Designing a minibinder for a Chitinophaga DUF2383 domain-containing protein

The target is a DUF2383 domain-containing protein from Chitinophaga, with the sequence: MIMYTDLVSTLNDLVRVNNDRSAGYATAAGQTDEPGLQHIFQSMADQSREYAFELNRLLKDMGSEEEVDTSLGGDLYRTWMDLKADFTANSDTSILASCEYGEDVTLRVYNMALTNEIEIPQHVLDVITRQYGELKLSHDRIKKHRDLNKAIK

The starting binder is: MLTEEEVFSIELTDASIDEMFDILIEIAREATDDPEILARVIAKLRRLAELYKKYLTPGNNGYLKIMWLAQQDFLEEQARKNREAKQ

The two are predicted to dock like this:
Amino acid sequence: MIMYTDLVSTLNDLVRVNNDRSAGYATAAGQTDEPGLQHIFQSMADQSREYAFELNRLLKDMGSEEEVDTSLGGDLYRTWMDLKADFTANSDTSILASCEYGEDVTLRVYNMALTNEIEIPQHVLDVITRQYGELKLSHDRIKKHRDLNKAIK
Amino acid sequence: MLTEEEVFSIELTDASIDEMFDILIEIAREATDDPEILARVIAKLRRLAELYKKYLTPGNNGYLKIMWLAQQDFLEEQARKNREAKQ
């Protein structure tokens, strides 16, 4: 059905962005020497891995096709992160700024899914809405750490 | 610089992807005065264009456009910071 294909496409994009976000935060955790930031970045990576798992379960329950190709966004996201590092003069502040931009991409994908005119079953919508709300809190947390780090240094 | 509406109106092809990344390269020239940084950034933007061409499918069209817009936002912010640093 065309309607189910549109929802499947939407969920696939949410899986893609979460896989990319998880890989991006794993990279960020390897770039910083501060244990507090390492812990935060790992928790954000774990958050996205859990979200991708939940979304893939929804896809399977709908009788959808094979799992989304996750290698695409990882390569793009890592190259993009490496590009941002070229502008770095302060590793932790630059890392946090890059994470904030990654959060913006993620929130854009979720917002487009939630404002799309496709029909979304309520139980799927509940999952997406909860994940979006939690991601907004994660974005605020990263922004606060970036602002605090900038103010100290 | 392209708006979100303009980007979502583009049919992604090898040619239009190259044109979109040429736009990002021009922004990058304003984002740094350091020729070593610029050379590395240009190389990575060209690599990103090749990755777009390699991995483009009908299913990821929108996702690739969203990522491109984020790349433009980042480079414009760096260009703004570079202009302000010269005041």
């Amino acid at each position: 059905m065309i309607m189910y294909t549109d929802l499947v496409s939407t969920l696939n994009d949410l899986v893609r962005v979460n896989n990319d976000r998880s890989a991006g935060y794993a990279t960020a955790a390897g770039q910083t020497d501060e244990p507090g930031l390492q812990h935060i970045f790992q928790s954000m990576a774990d958050q996205s891995r859990e979200y991708a798992f939940e979304l893939n379960r929804l896809l399977k329950d709908m009788g959808s096709e094979e799992e989304v190709d996750t290698s695409l966004g990882g390569d793009l996201y890592r190259t993009w992160m490496d590009l941002k590092a070229d502008f770095t003069a302060n590793s932790d502040t630059s890392i946090l700024a890059s994470c904030e931009y990654g959060e913006d991409v993620t929130l854009r994908v979720y917002n487009m899914a939630l404002t799309n005119e496709i029909e979304i079953p309520q139980h799927v919508l509940d999952v997406i809405t909860r994940q979006y709300g939690e991601l907004k809190l994660s974005h605020d947390r990263i922004k606060k750490h970036r602002d605090l780090n900038k103010a100290i240094k | 610089m392209l708006t979100e509406e303009e980007v979502f109106s583009i049919e992604l092809t090898d040619a239009s992807i190259d044109e979109m990344f040429d736009i990002l390269i021009e922004i990058a020239r304003e984002a740094t005065d350091d020729p070593e940084i610029l050379a590395r950034v240009i190389a990575k933007l060209r690599r990103l264009a090749e990755l777009y061409k390699k991995y483009l499918t009908p299913g990821n069209n929108g996702y690739l456009k969203i990522m491109w817009l984020a790349q433009q936002d980042f480079l414009e912010e760096q260009a703004r910071k570079n202009r302000e640093a010269k005041q």

All structures and binding effects here are computed estimates, which only experiments could confirm.

Trial 1. Problem: With the binder mutations L45K and E77K, is less affinity predicted than for the starting design? Solution: Yes, less, so both are dropped. L45, in binder helix 3, rests against target L83, which lysine only grazes. Position 77, in helix 4, trades a faint touch on target Y101 for one on E100. A charge replacing a hydrophobic contact is the likelier cost.

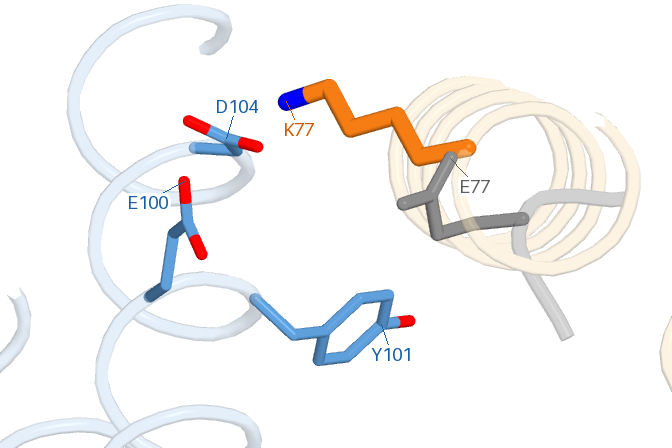
E77K beside target E100, Y101 and D104, with the old side chain gray, the new one orange and target residues blue. Dashes in these pictures mark polar contacts in a single prediction; the discussion ignores those that don't recur across predictions.

Trial 2. Problem: Which way does predicted binding move with A70D and F74H, both in helix 4? Solution: Downward, and neither is kept. Unlike the small alanine, D70 forms salt bridges with target K84 and R108. However, H74 holds only target K84 and F87, giving up phenylalanine's contacts with L83 and Y101. Lost hydrophobic packing, or the cost of burying aspartate, may outweigh the new charge pairs.

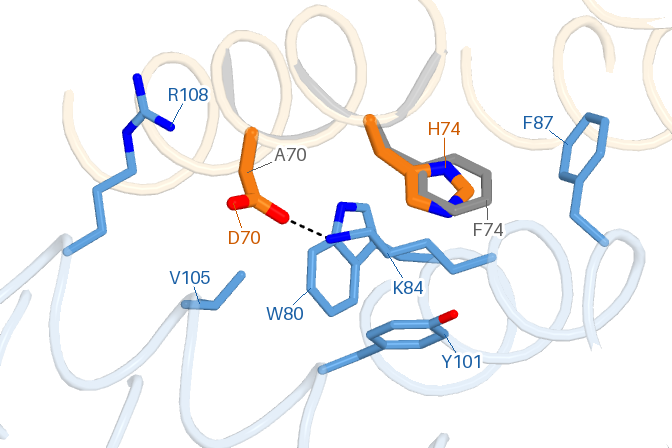
F74H and A70D near target W80, K84, F87 and R108, with the old binder laid onto the new pose.

Trial 3. Problem: Describe the change in predicted affinity from K44V and F74W. Solution: It falls sharply, and the pair is discarded. The variant cannot be placed reliably on the target, so its contacts are unknown. In binder helix 3, K44 lies along target D82 and L83 and forms a salt bridge with D86, which short, uncharged valine cannot do. The bulkier ring at 74 could also contribute.

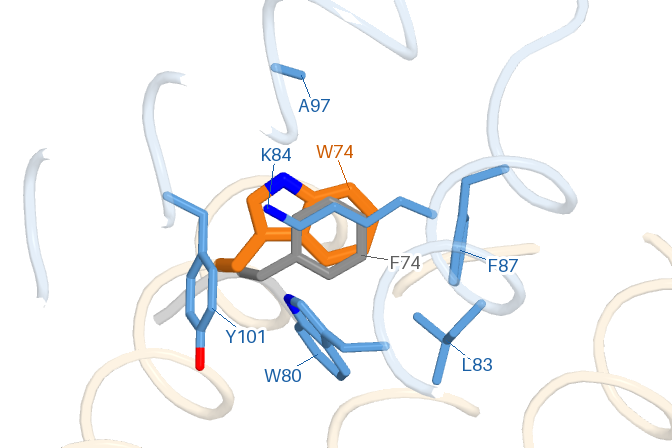
F74W near target W80, K84, F87 and Y101.

Trial 4. Problem: Is the variant with R40K and L48T, both in helix 3, predicted to bind more poorly than the best design so far? Solution: Yes, more poorly, so it is set aside. K40 still meets target D86 but loses arginine's salt bridge. L48 fits against target L76 and T79, which the shorter, polar threonine hardly reaches. Both positions seem to need length.

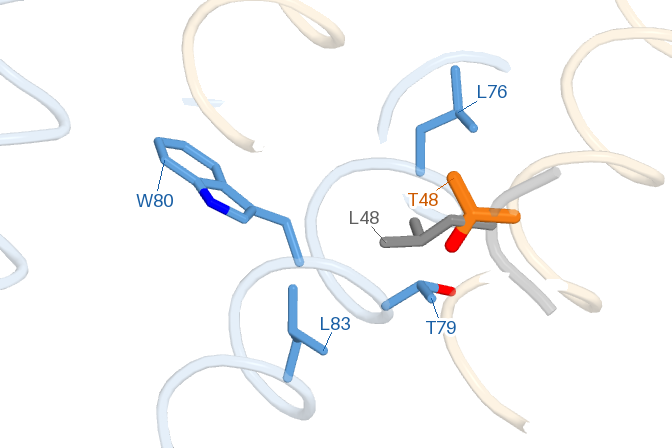
L48T near target L76, T79, W80 and L83.

Trial 5. Problem: Evaluate M67K with F74W, both in helix 4: better, worse or equivalent predicted binding? Solution: About equivalent, and the starting design stays. Position 67 exchanges packing on target L76 for a salt bridge with D20. W74 gives up target L83 but gains W80 and a backbone hydrogen bond to Y101. Tryptophan is tolerated here, which casts suspicion on K44V in trial 3.

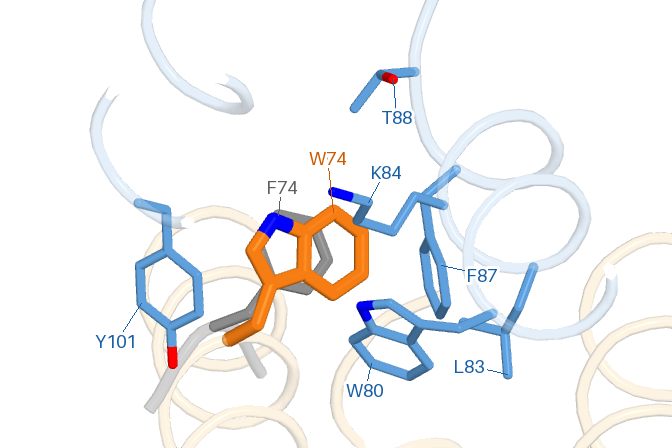
F74W among target W80, L83, K84, F87 and Y101.

Trial 6. Problem: Is the variant with L64M and L75Q, both in helix 4, expected to retain less affinity than the best design so far? Solution: Yes, far less, and it is dropped. No dependable bound arrangement emerges. Binder L64 only brushes target L76, whereas binder L75 sits against the ring of target F87. Polar glutamine plausibly suits that ring poorly, though the methionine cannot be cleared.

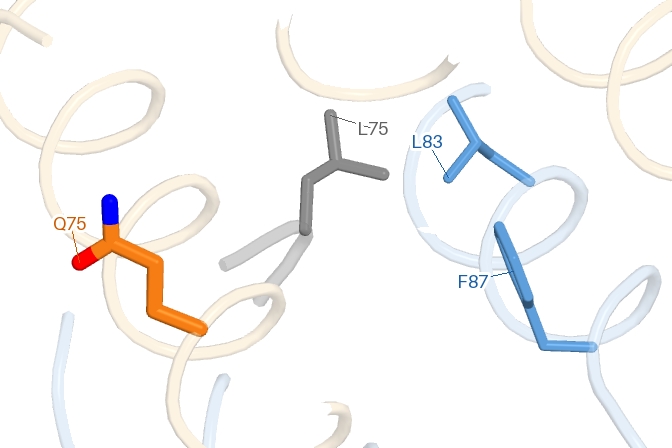
L75Q near target L83 and F87, with the variant laid onto the earlier design's pose.

Trial 7. Problem: In which direction do V41W and L75V move predicted binding? Solution: Downward, so neither is carried forward. W41, in helix 3, covers target L83 and F87 just as valine does, while the shortened V75 no longer reaches F87. Binder A31, L45 and L48 also lose hydrophobic contacts, suggesting that the large tryptophan may push its neighbours away.

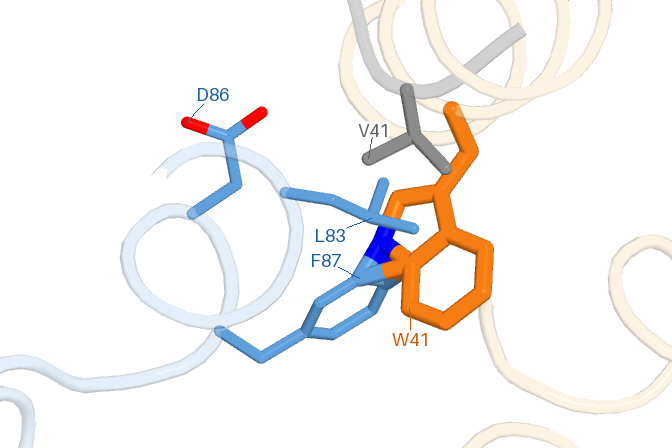
V41W beside target L83, D86 and F87.

Trial 8. Problem: How does predicted affinity change with Y63M and E77L, both in helix 4? Solution: It falls, and both are discarded. Binder Y63 lies against target R16, V17 and V109 and hydrogen-bonds to D20. Methionine, lacking the ring and hydroxyl, meets just target L72 and V109. Position 77 skims target Y101 either way, so losing the tyrosine probably matters more.

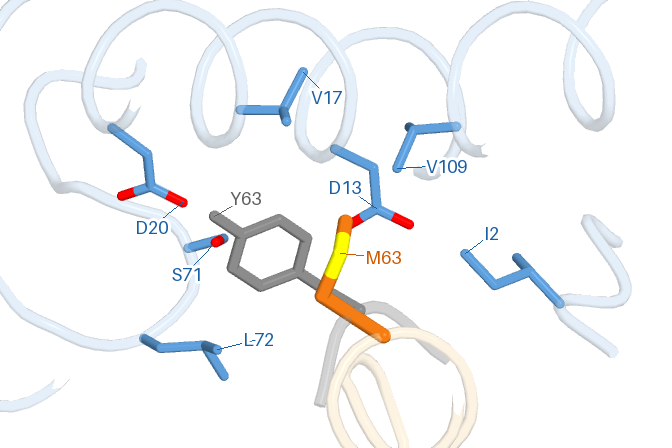
Y63M near target V17, D20, L72 and V109.

Trial 9. Problem: Is the Y55Q and G62R variant a poorer predicted binder than the best design so far? Solution: No, a better one, and both mutations are kept. In helix 3, Y55 touches target L72 and hydrogen-bonds to D75; Q55 instead bonds to the L72 backbone and leans on L76. In helix 4, G62 makes no lasting contact, but R62 hydrogen-bonds to target S9 and forms a salt bridge with D13. Binder E4 also pairs with target R108. Arginine's reach into an unused polar patch is an attractive explanation, but neither mutation is tested alone.

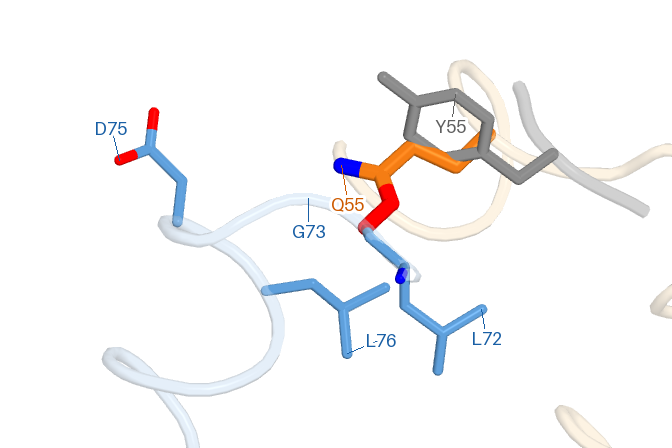
Y55Q beside target L72, G73, D75 and L76.

Trial 10. Problem: Judge E4Q with Q71R: is predicted binding better, worse or equivalent? Solution: Worse, so the trial 9 design stays. Q4, in helix 1, loses glutamate's salt bridge with target R108 and packing on M112. R71, in helix 4, keeps glutamine's contact with target W80 and adds L83 and a backbone hydrogen bond to Y101. Meanwhile binder N60 and L64 leave target L72. Either mutation could be responsible.

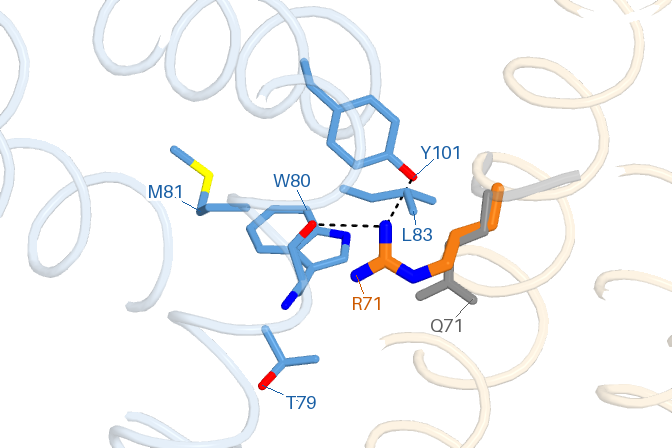
Q71R near target W80, L83 and Y101.

Trial 11. Problem: Does F74W alone leave less predicted affinity than the best design so far has? Solution: No, about the same, and phenylalanine stays. In this design F74 contacts target K84 and F87. Tryptophan extends to W80 and Y101 too, while binder Q78 slips off target F87. The site appears to accept either large aromatic ring without rewarding extra size.

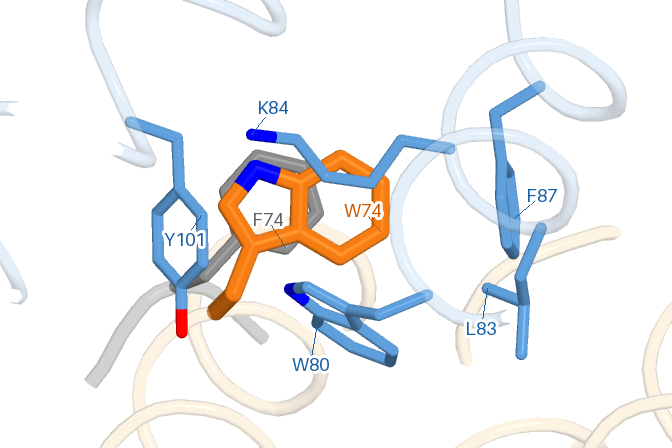
F74W near target W80, K84, F87 and Y101.

Trial 12. Problem: Where does predicted binding go with K44Q and G59W? Solution: Steeply downward, and both are dropped. Binder K44 runs along target T79, D82, L83 and D86, pairing with the last; neutral glutamine scarcely meets them. In helix 4, W59 loses glycine's backbone hydrogen bond to target R16 and offers only glancing contact. Lost charge and added bulk may both hurt.

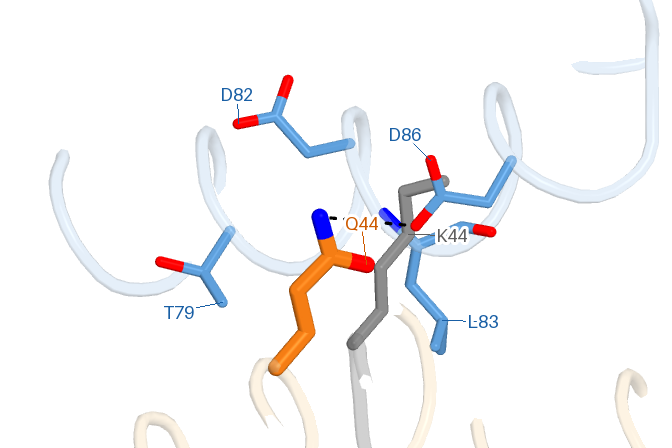
K44Q beside target T79, D82, L83 and D86.

Trial 13. Problem: Describe what A15E and A70V do to predicted affinity. Solution: It rises, and both join the best design so far. Position 15, in helix 2, has no stable target contact before or after. At 70, valine turns alanine's marginal contacts into packing against target Y101, D104, V105 and R108, and binder L45 and Y52 now engage target W80. Valine probably fills spare room, although an indirect contribution from binder E15 remains possible.

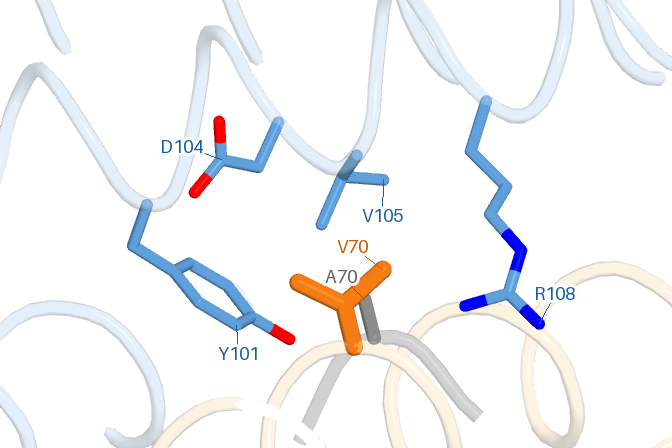
A70V among target Y101, D104, V105 and R108.

Trial 14. Problem: Does E4N make a poorer predicted binder than the best design so far? Solution: No, a better one, and it is carried forward. Binder E4 forms a salt bridge with target R108, which the shorter, neutral asparagine only grazes. Elsewhere, binder N60 regains target L72. The contacts do not readily explain the gain, but this salt bridge seems dispensable, which points toward Q71R in trial 10.

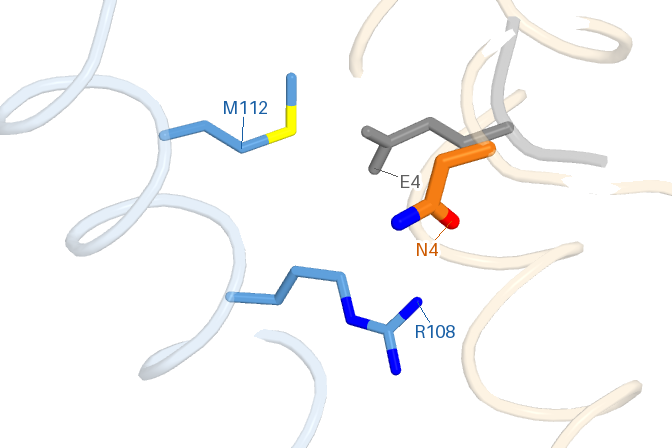
E4N near target R108 and M112.

Trial 15. Problem: Evaluate R62Y with L69M, both in helix 4: better, worse or equivalent in prediction? Solution: Much worse, so neither is kept. Y62 touches target M112 and makes a backbone hydrogen bond with D13, but forfeits arginine's salt bridge there and its bonds to S9. Position 69 stays at the fringe of target R108. Binder F21 and L24 also leave target W80. Losing the arginine is the likelier cause.

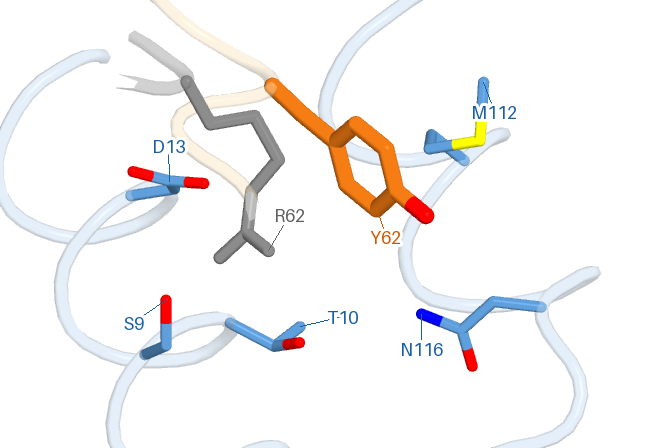
R62Y near target S9, D13 and M112.

Trial 16. Problem: With K44T and R62H, is less affinity expected than for the best design so far? Solution: Yes, far less, and the variant is discarded. T44 keeps target L83 and hydrogen-bonds to D86, but lysine's salt bridge goes, as does that of binder R40. H62 abandons target S9 and D13 for M3. Shorter, largely neutral side chains seem poor substitutes opposite these aspartates.

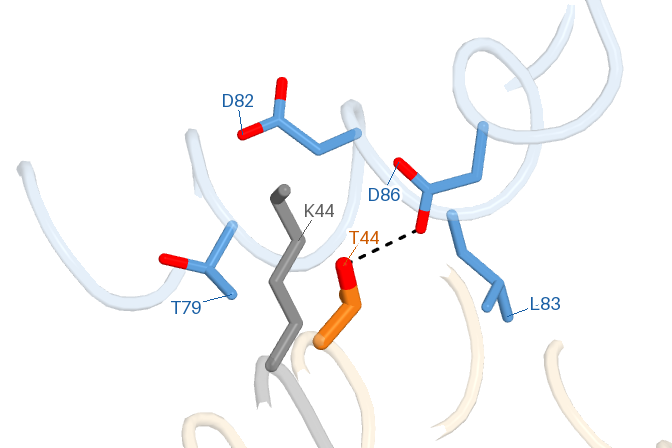
K44T beside target T79, D82, L83 and D86.

Trial 17. Problem: Which way do R40Y and L45N, both in helix 3, shift predicted binding? Solution: Far downward, so both are dropped. Y40 cannot form arginine's salt bridge and only skims target D86. Binder L45 nestles against target W80 and L83, whereas polar asparagine keeps just a faint touch on L83. This echoes trials 1 and 4, though the blame cannot be divided.

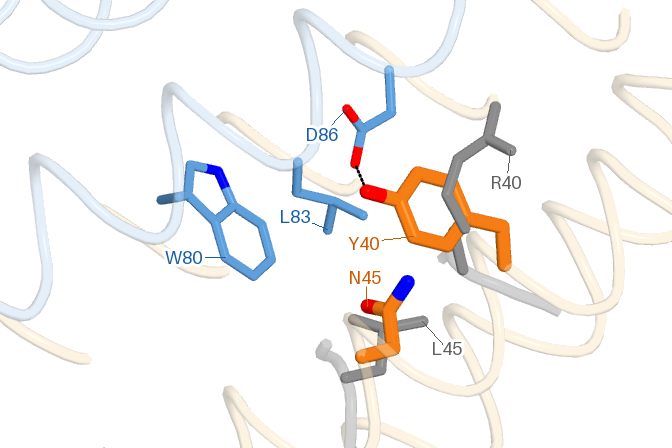
L45N and R40Y near target W80, L83 and D86.

Trial 18. Problem: What change in predicted affinity follows I37V and V70F? Solution: It falls sharply, and neither is kept. In helix 3, shortening I37 moves its contact from target F87 to D86. F70 retains target Y101, D104 and V105 but loses R108, and binder F21 and L24 lose target W80. A ring may overfill the space that suits valine, though I37V could share the cost.

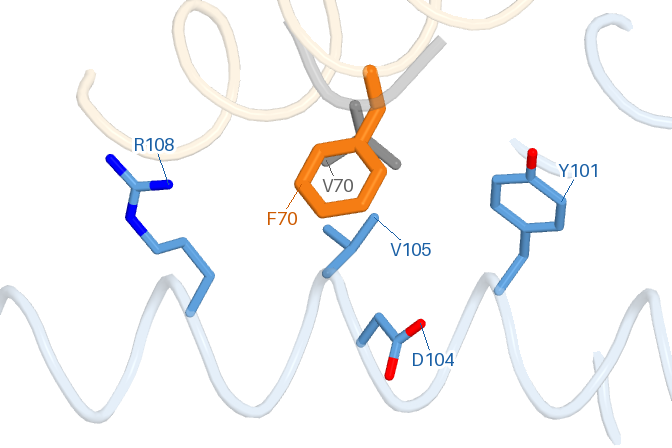
V70F among target Y101, D104, V105 and R108.

Trial 19. Problem: Is the N60W variant predicted to be a poorer binder than the best design so far? Solution: Yes, much poorer, and asparagine stays. N60, early in binder helix 4, sits against target L72; tryptophan contacts R16 and G73 instead. Far away, binder F21 and L24 lose target W80, and I37 loses F87. The bulky ring presumably shifts how the whole binder sits.

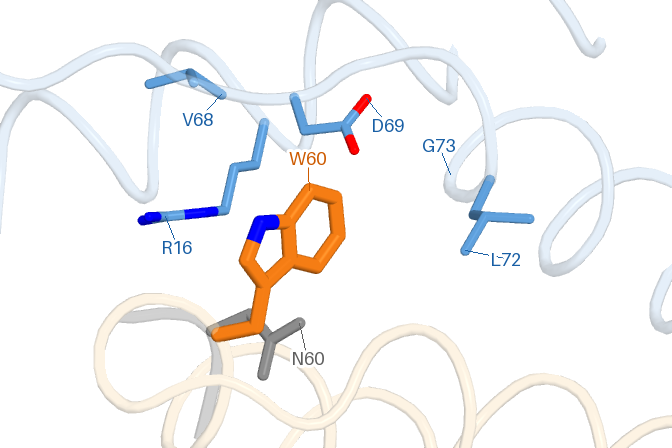
N60W near target R16, L72 and G73.

The best design overall comes from trial 14 and carries E4N, A15E, Y55Q, G62R and A70V. It is predicted to bind far better than the start, with a confidently modelled interface.

Its sequence is: MLTNEEVFSIELTDESIDEMFDILIEIAREATDDPEILARVIAKLRRLAELYKKQLTPGNNRYLKIMWLVQQDFLEEQARKNREAKQ

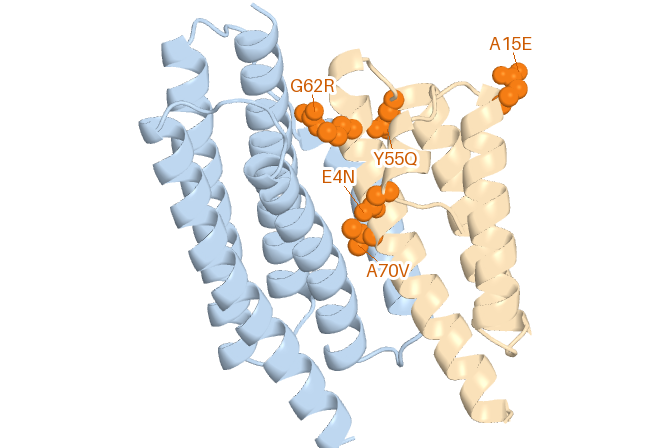
The final complex, with the target pale blue, the binder pale orange and side chains that differ from the start as orange spheres.

The predictions favor a hydrophobic centre, supplied mainly by binder helices 3 and 4, over target L76, W80, L83 and F87. That means leucines at binder 45, 48 and 75, isoleucine at 37, valine at 41, and phenylalanine or tryptophan at 74. Beside it, target Y101 and V105 appear to suit a compact valine at binder 70.

Around this centre, the predictions favor long, positive side chains facing target aspartates: binder R40 and K44 for D86, and R62 for D13 and nearby S9. Binder Y63 adds a ring against target V17 and V109 and a hydroxyl for D20. Asparagine is preferred to glutamate at binder 4, despite the lost salt bridge.

They argue against shortening those leucines or making them polar, removing those positive charges, and adding bulky rings at binder 41, 59, 60 or 70. Of these warnings, only the one at 60 rests on a lone mutation; the rest are inferred from pairs.